The target was a response regulator transcription factor from Chloroflexota, possibly a single domain of the full protein.

Target sequence: MRRRRDRDPVDQLSPREVDVLTALARGRANKEIDQDLSIGEETVKTHVSNILSKLHLANRTQAAIYGLQQRLVPLDDALE

The binder was a nanobody (VHH), numbered here sequentially along its chain rather than by an antibody scheme.

Starting design: EVQLVESGGGLVQAGGSLRLSCVASGISLSNSLNAWYRQPPGNERDWVATILNSEANYADSVKGRFTVSRDNAKNTLYLQMNSLEPEDTATYYCWDISHRIWGQGTLVTVSS

This is the structural model for those sequences.
């Protein structure tokens, strides 16, 4: 049945933005995200900026915590 | 039982102030991303403010007028609303992003 998750801000992210948010939750730097996704560091910066805007977050630290709290990455993986 | 309960709404004159409270039970607000949203009559729910610890972000329409804060000892989220305008009339909801739950809302009516 329909639930409140339909209004979750994360539903507004593109698939690529979800990939970037997941990497942020794992503690990845922009260079590492570029290496993993092969999109260029400037494109990573653009995705991070769009994620912050769409999720209404002040900075990338809040985005990383958002990803952890939404269970995009299990906590054990994020602490590696 | 997990719930969020908003209070502090009411009728206020334009230019006035209100402080809304959102008391959480069954969960801790500490270290959680929390937000305030509002739903104007006949419209969709709009984002107002987000807070993690002491760092907040605001919608452009409320910057400088509204302040979100949290008292972890009381497990309570606050929204201080100053310089209220009729356009701020809405039902205000608190939201805990980590547990994906909404409060029941508190109505704020700003008369001119």

The site on the target comprised the helical residues P9, V10, D11, L55, Q62, I65, Y66, Q69 and Q70, together with the loop residues R5 to D8 and H56 to A58. All structures were computed, so every effect on binding is a prediction rather than a measurement.

## Variant 1: S98N

The S98N variant, altered in CDR3, was predicted to bind about as well as the starting design. Neither could be placed reliably on the target, leaving no contacts to compare, and the mutation was set aside.

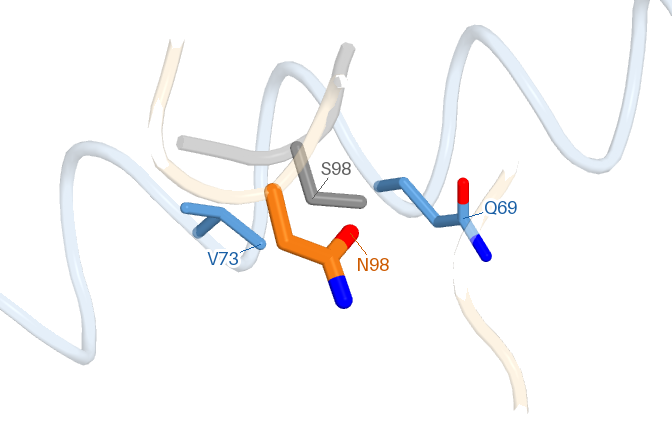
S98N near target Q69 and V73, with the old binder laid onto the new pose, the old side chain gray, the new one orange and target residues blue. Throughout, dashed lines are the polar contacts of just the one model drawn; only those that persist from model to model count as bonds in the text.

## Variant 2: L33I and L52V

With L33I in CDR1 and L52V in CDR2, the variant was expected to bind more avidly than the starting design. A defined binding mode emerged, in which I33 lay against target I65, Y66 and Q69, and V52 against target Q62 and I65. The β-branched side chains may have fitted this helical face better than leucine, although their contributions could not be separated. The variant became the running best.

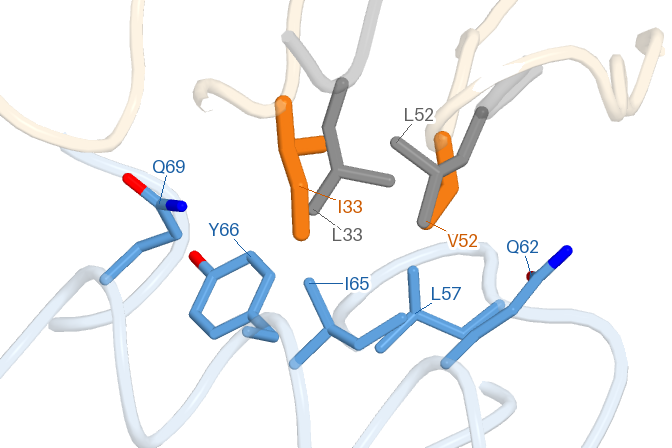
L33I and L52V with target L57, Q62, I65, Y66 and Q69.

## Variant 3: I101L

The I101L variant, in CDR3, performed on par with the running best in the predictions. I101 had only grazed target R4, and leucine made no persistent contact, suggesting a peripheral position. Binder I33 also lost contact with target Q69. The mutation was not retained.

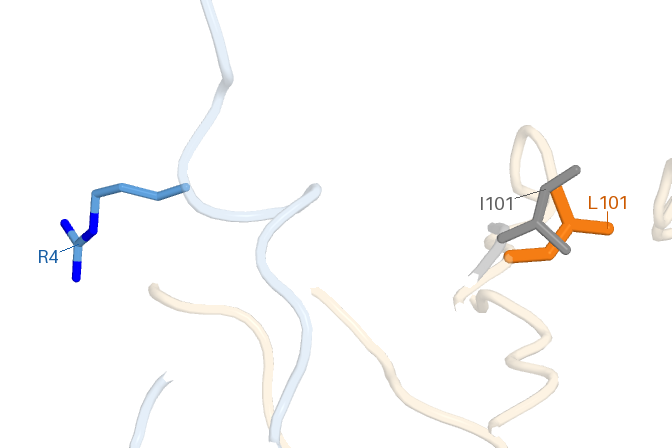
I101L beside target R4.

## Variant 4: V52N and S98Q

Combining V52N in CDR2 with S98Q in CDR3 seemed to hurt predicted binding severely. V52 had rested against target Q62 and I65, and S98 had hydrogen-bonded to target Q69, but the variant had no dependable binding mode. A polar amide may have suited the neighborhood of I65 poorly, though either mutation could have been responsible. Both were discarded.

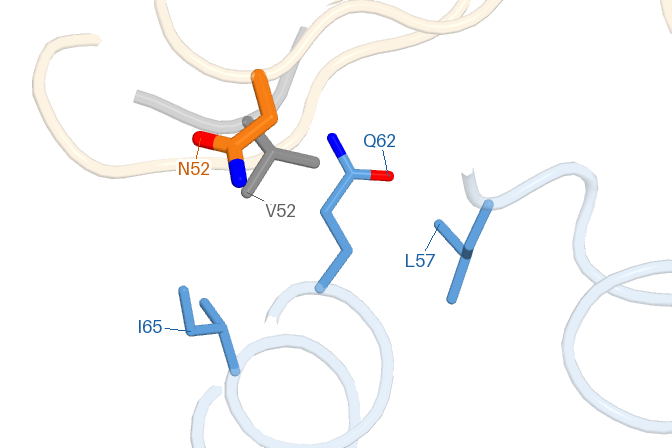
V52N with target L57, Q62 and I65.

## Variant 5: N57G and R100S

The variant carrying N57G in CDR2 and R100S in CDR3 was modeled as binding less strongly than the running best. Binder N57 had hydrogen-bonded to target Q62 and the H56 backbone, while R100 had formed a salt bridge with target D8 and a hydrogen bond with Q70. Glycine and serine probably lacked the reach to replace these interactions. The placement became uncertain, and neither mutation was kept.

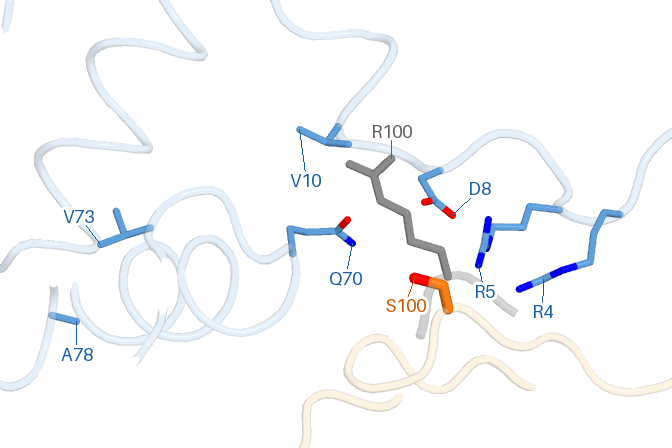
R100S with target R4, R5, D8, V10, Q70, V73 and A78.

## Variant 6: T50D

The T50D variant, in CDR2, was predicted to bind much worse. T50 had made only slight contact with target H56 and L57, yet aspartate left no credible docking arrangement. Confining a carboxylate beside that loop plausibly cost hydration without supplying a compensating partner. Threonine was retained.

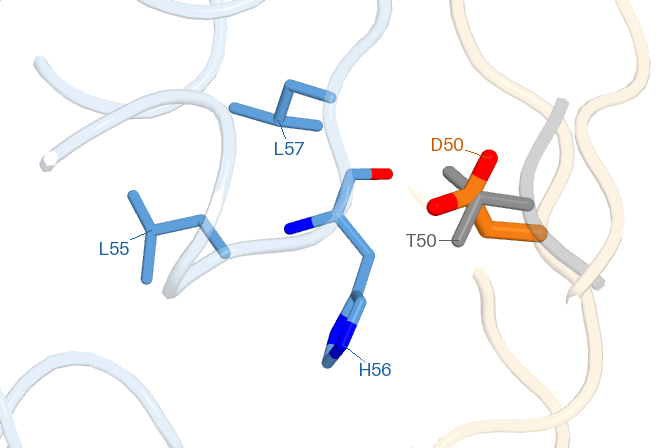
T50D with target L55, H56 and L57.

## Variant 7: V52W and H99M

With V52W in CDR2 and H99M in CDR3, the variant was predicted to bind less avidly than the running best, and its orientation was unresolved. H99 had made no lasting target contact, so crowding by tryptophan where valine had met target Q62 and I65 was the more obvious, though unproven, explanation. Both mutations were dropped.

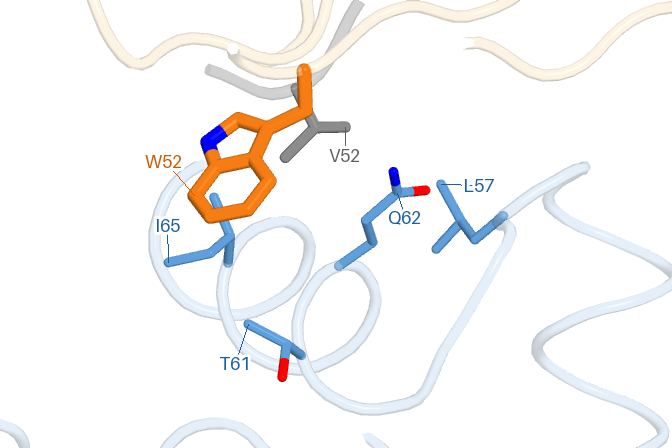
V52W with target L57, T61, Q62 and I65.

## Variant 8: S98R

The S98R variant, in CDR3, was computed to perform on par with the running best. Arginine lay against target Q69 in place of serine's hydrogen bond, while binder I33 lost its contact with that glutamine. The position apparently had room for a long side chain, but the mutation brought no advantage and was not adopted.

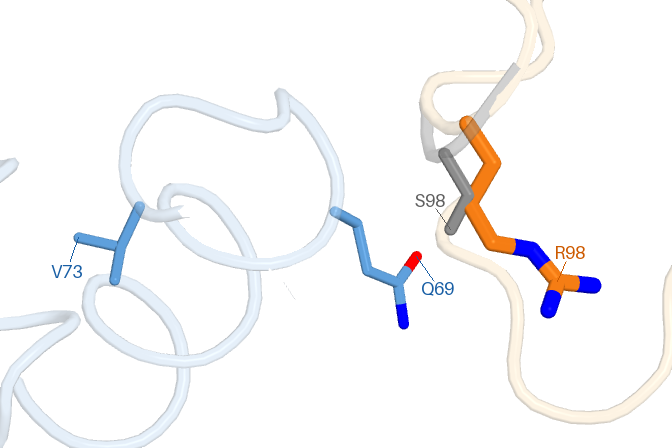
S98R with target Q69 and V73.

## Variant 9: N57Y

N57Y, in CDR2, appeared to hurt predicted binding greatly. The asparagine's hydrogen bonds to target Q62 and the H56 backbone gave way to an ill-defined complex. An aromatic ring probably could not reproduce the fit of a compact amide against this loop, and asparagine stayed.

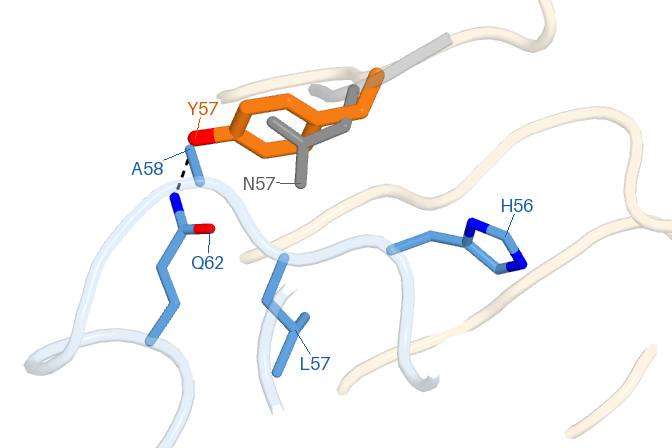
N57Y with target H56, L57, A58 and Q62.

## Variant 10: I101D

The I101D variant, in CDR3, was expected to bind about as strongly as the running best. Aspartate exchanged a glancing contact with target R4 for a salt bridge with R5, but the hydrogen bonds from binder S98 to target Q69 and from binder R100 to target Q70 disappeared. Gain and loss may have canceled, and the mutation was not carried forward.

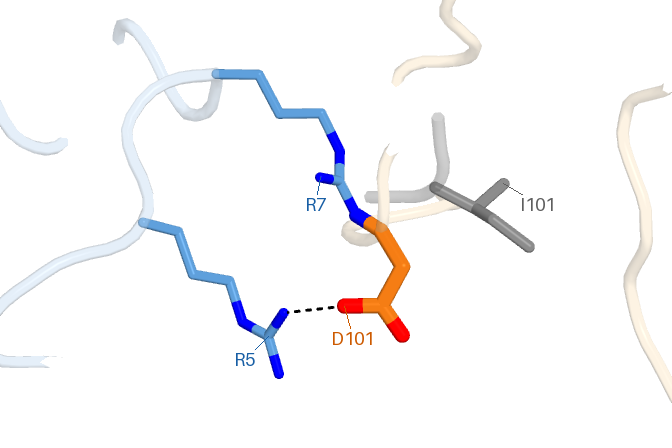
I101D with target R5 and R7, the old binder laid onto the new pose.

## Variant 11: V52S and N57D

The V52S and N57D variant, altered twice in CDR2, was predicted to bind far worse and could not be positioned with confidence. Serine offered little nonpolar surface to replace valine against target I65. Aspartate kept asparagine's shape but added charge and lacked its hydrogen-bond donor, which may have mattered near target H56 and Q62. Both were rejected.

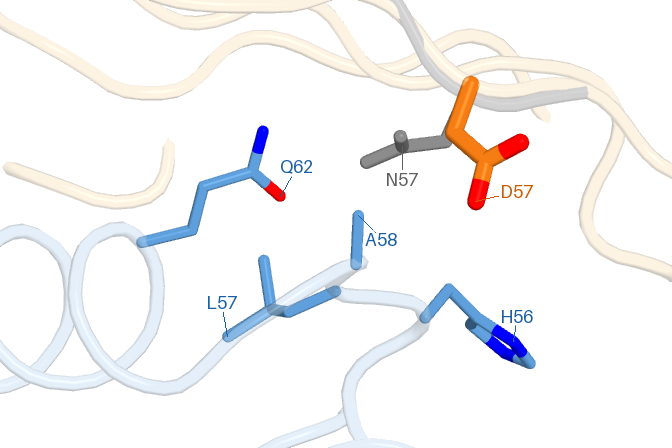
N57D with target H56, L57, A58 and Q62, the variant laid onto the earlier design's pose.

## Variant 12: S32P and R100A

With S32P in CDR1 and R100A in CDR3, the variant was expected to bind less avidly than the running best, and no clear binding mode remained. S32 had merely brushed target Q69, whereas R100 had engaged target D8 and Q70. Loss of the arginine's salt bridge was a plausible cause, but proline could also have distorted CDR1. Neither was kept.

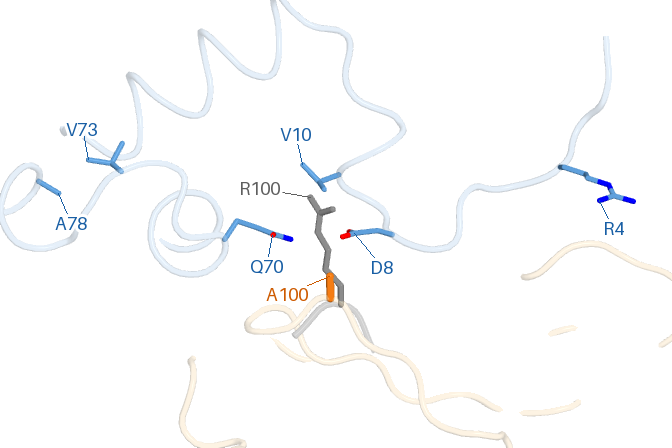
R100A with target R4, D8, V10, Q70, V73 and A78.

## Variant 13: I33F and W95K

The variant with I33F in CDR1 and W95K in CDR3 roughly matched the running best in predicted performance. Phenylalanine kept isoleucine's contacts and also reached target L57 and Q62, while lysine replaced tryptophan's packing against target D8 and P9 with a salt bridge to D8.

Binder T50 gained a hydrogen bond to the target H56 backbone, and the S98 backbone gained one to target Q70. However, binder V52 parted from target I65, N57 lost its bond to Q62, and I97 left Q70. These exchanges apparently balanced, and the running best was unchanged.

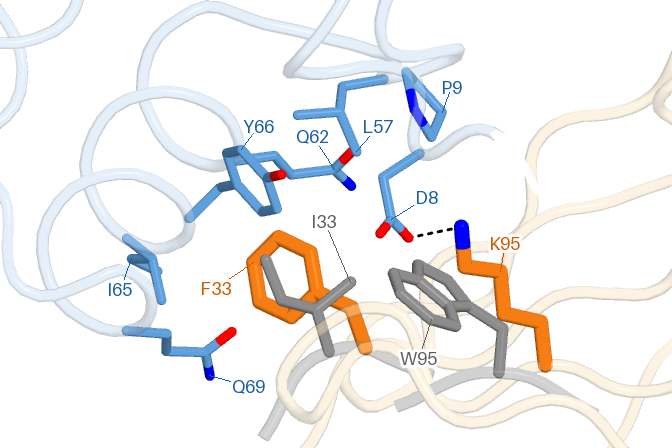
I33F and W95K with target D8, P9, L57, Q62, I65, Y66 and Q69.

## Variant 14: I97L

I97L, in CDR3, seemed to help predicted binding greatly. Isoleucine had contacted target Y66, Q69 and Q70, whereas leucine kept Y66 and reached L55. Moving the branch one carbon outward presumably let the side chain settle into more hydrophobic surroundings.

The wider interface shifted too. Binder T50 hydrogen-bonded to the target H56 backbone, and R100 gained contact with target V10 and a salt bridge with D11. Binder I33 and V52 both left target I65, and I33 also left Q69. This variant became the running best.

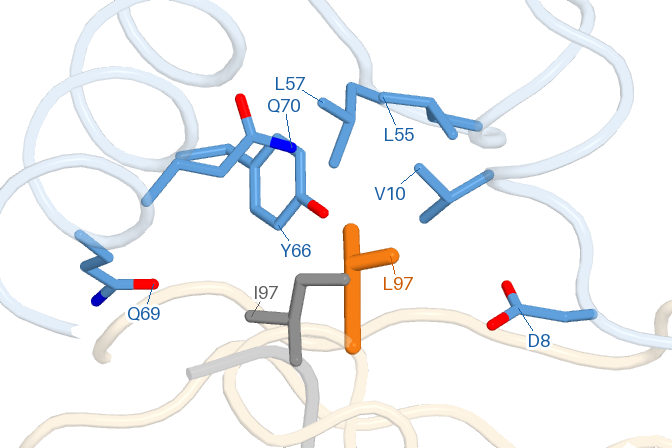
I97L with target D8, V10, L55, L57, Y66, Q69 and Q70.

## Variant 15: W95F and S98N

The W95F and S98N variant, altered twice in CDR3, was modeled as binding more strongly than the running best. Phenylalanine preserved tryptophan's contacts with target D8 and P9. Asparagine kept the hydrogen bond to target Q69 and added one from its backbone to Q70.

Binder Y37 now met target P9, and R100 and W102 lay against D8. Binder R45 lost contact with target R7, possibly relieving repulsion, while L97 lost contact with target L55. The smaller ring may have allowed closer seating, but neither mutation was isolated in this background. Both were carried forward.

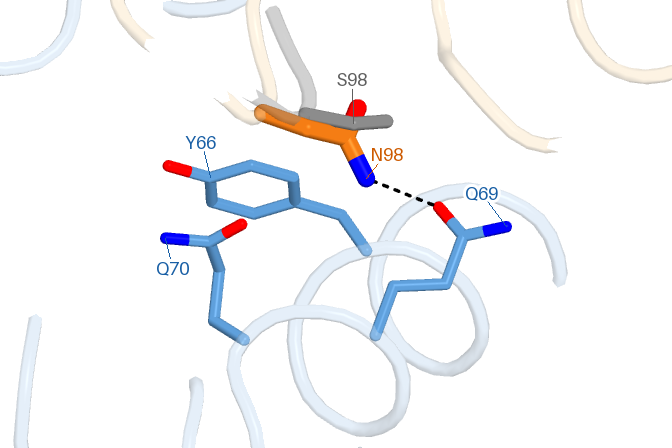
S98N with target Y66, Q69 and Q70.

## Variant 16: E55S and N57M

The E55S and N57M variant, in CDR2, was predicted to bind much worse than the running best, with no trustworthy placement. Binder E55 had hydrogen-bonded to target Q62, and N57 by then rested against target A58. Serine may have been too short and methionine too long for those roles. Both were discarded.

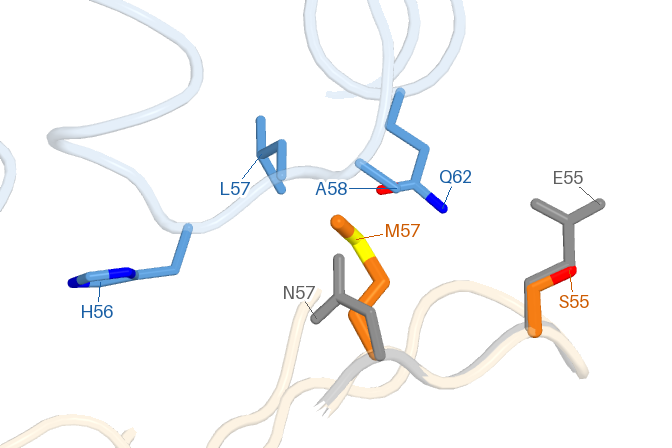
N57M and E55S with target H56, L57, A58 and Q62, the variant laid onto the earlier design's pose.

## The resulting design

The best design overall was variant 15, carrying L33I, L52V, W95F, I97L and S98N. It was predicted to bind far better than the starting design, although its interface was modeled with only moderate confidence.

Final design: EVQLVESGGGLVQAGGSLRLSCVASGISLSNSINAWYRQPPGNERDWVATIVNSEANYADSVKGRFTVSRDNAKNTLYLQMNSLEPEDTATYYCFDLNHRIWGQGTLVTVSS

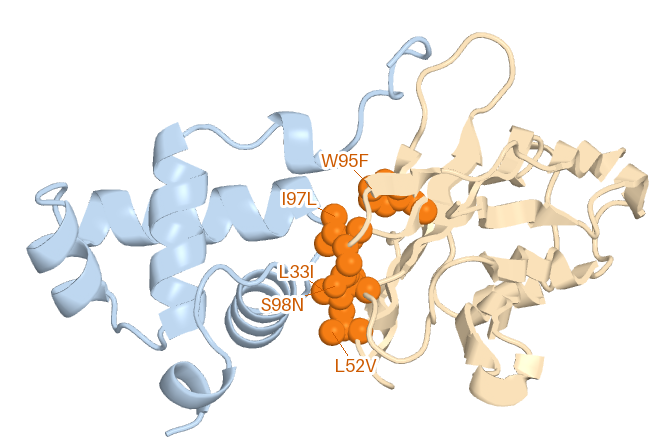
The whole final complex, with the target pale blue, the binder pale orange and side chains differing from the start as orange spheres.

Against the target helix bearing Q62 and Y66, the predictions favored closely fitted aliphatic side chains: binder I33, V52 and especially L97, the only improvement traced to a single mutation. Around target D8 to D11, they favored an aromatic residue at binder position 95 and arginine at 100, supported by framework Y37 and W102. Lysine at 95 was tolerated alongside I33F. Polar contacts completed the interface, with binder N98 bonding to target Q69 and Q70, the N31 backbone to Q69, and E55 to Q62.

Beside the target H56 to A58 loop, the predictions favored the small, neutral binder residues T50 and N57, and argued most directly against aspartate at 50 and tyrosine at 57. Every variant that replaced V52, N57 or R100 also fared worse, though usually with a second mutation present. Binder position 101 tolerated change, but even a new salt bridge there brought no predicted gain.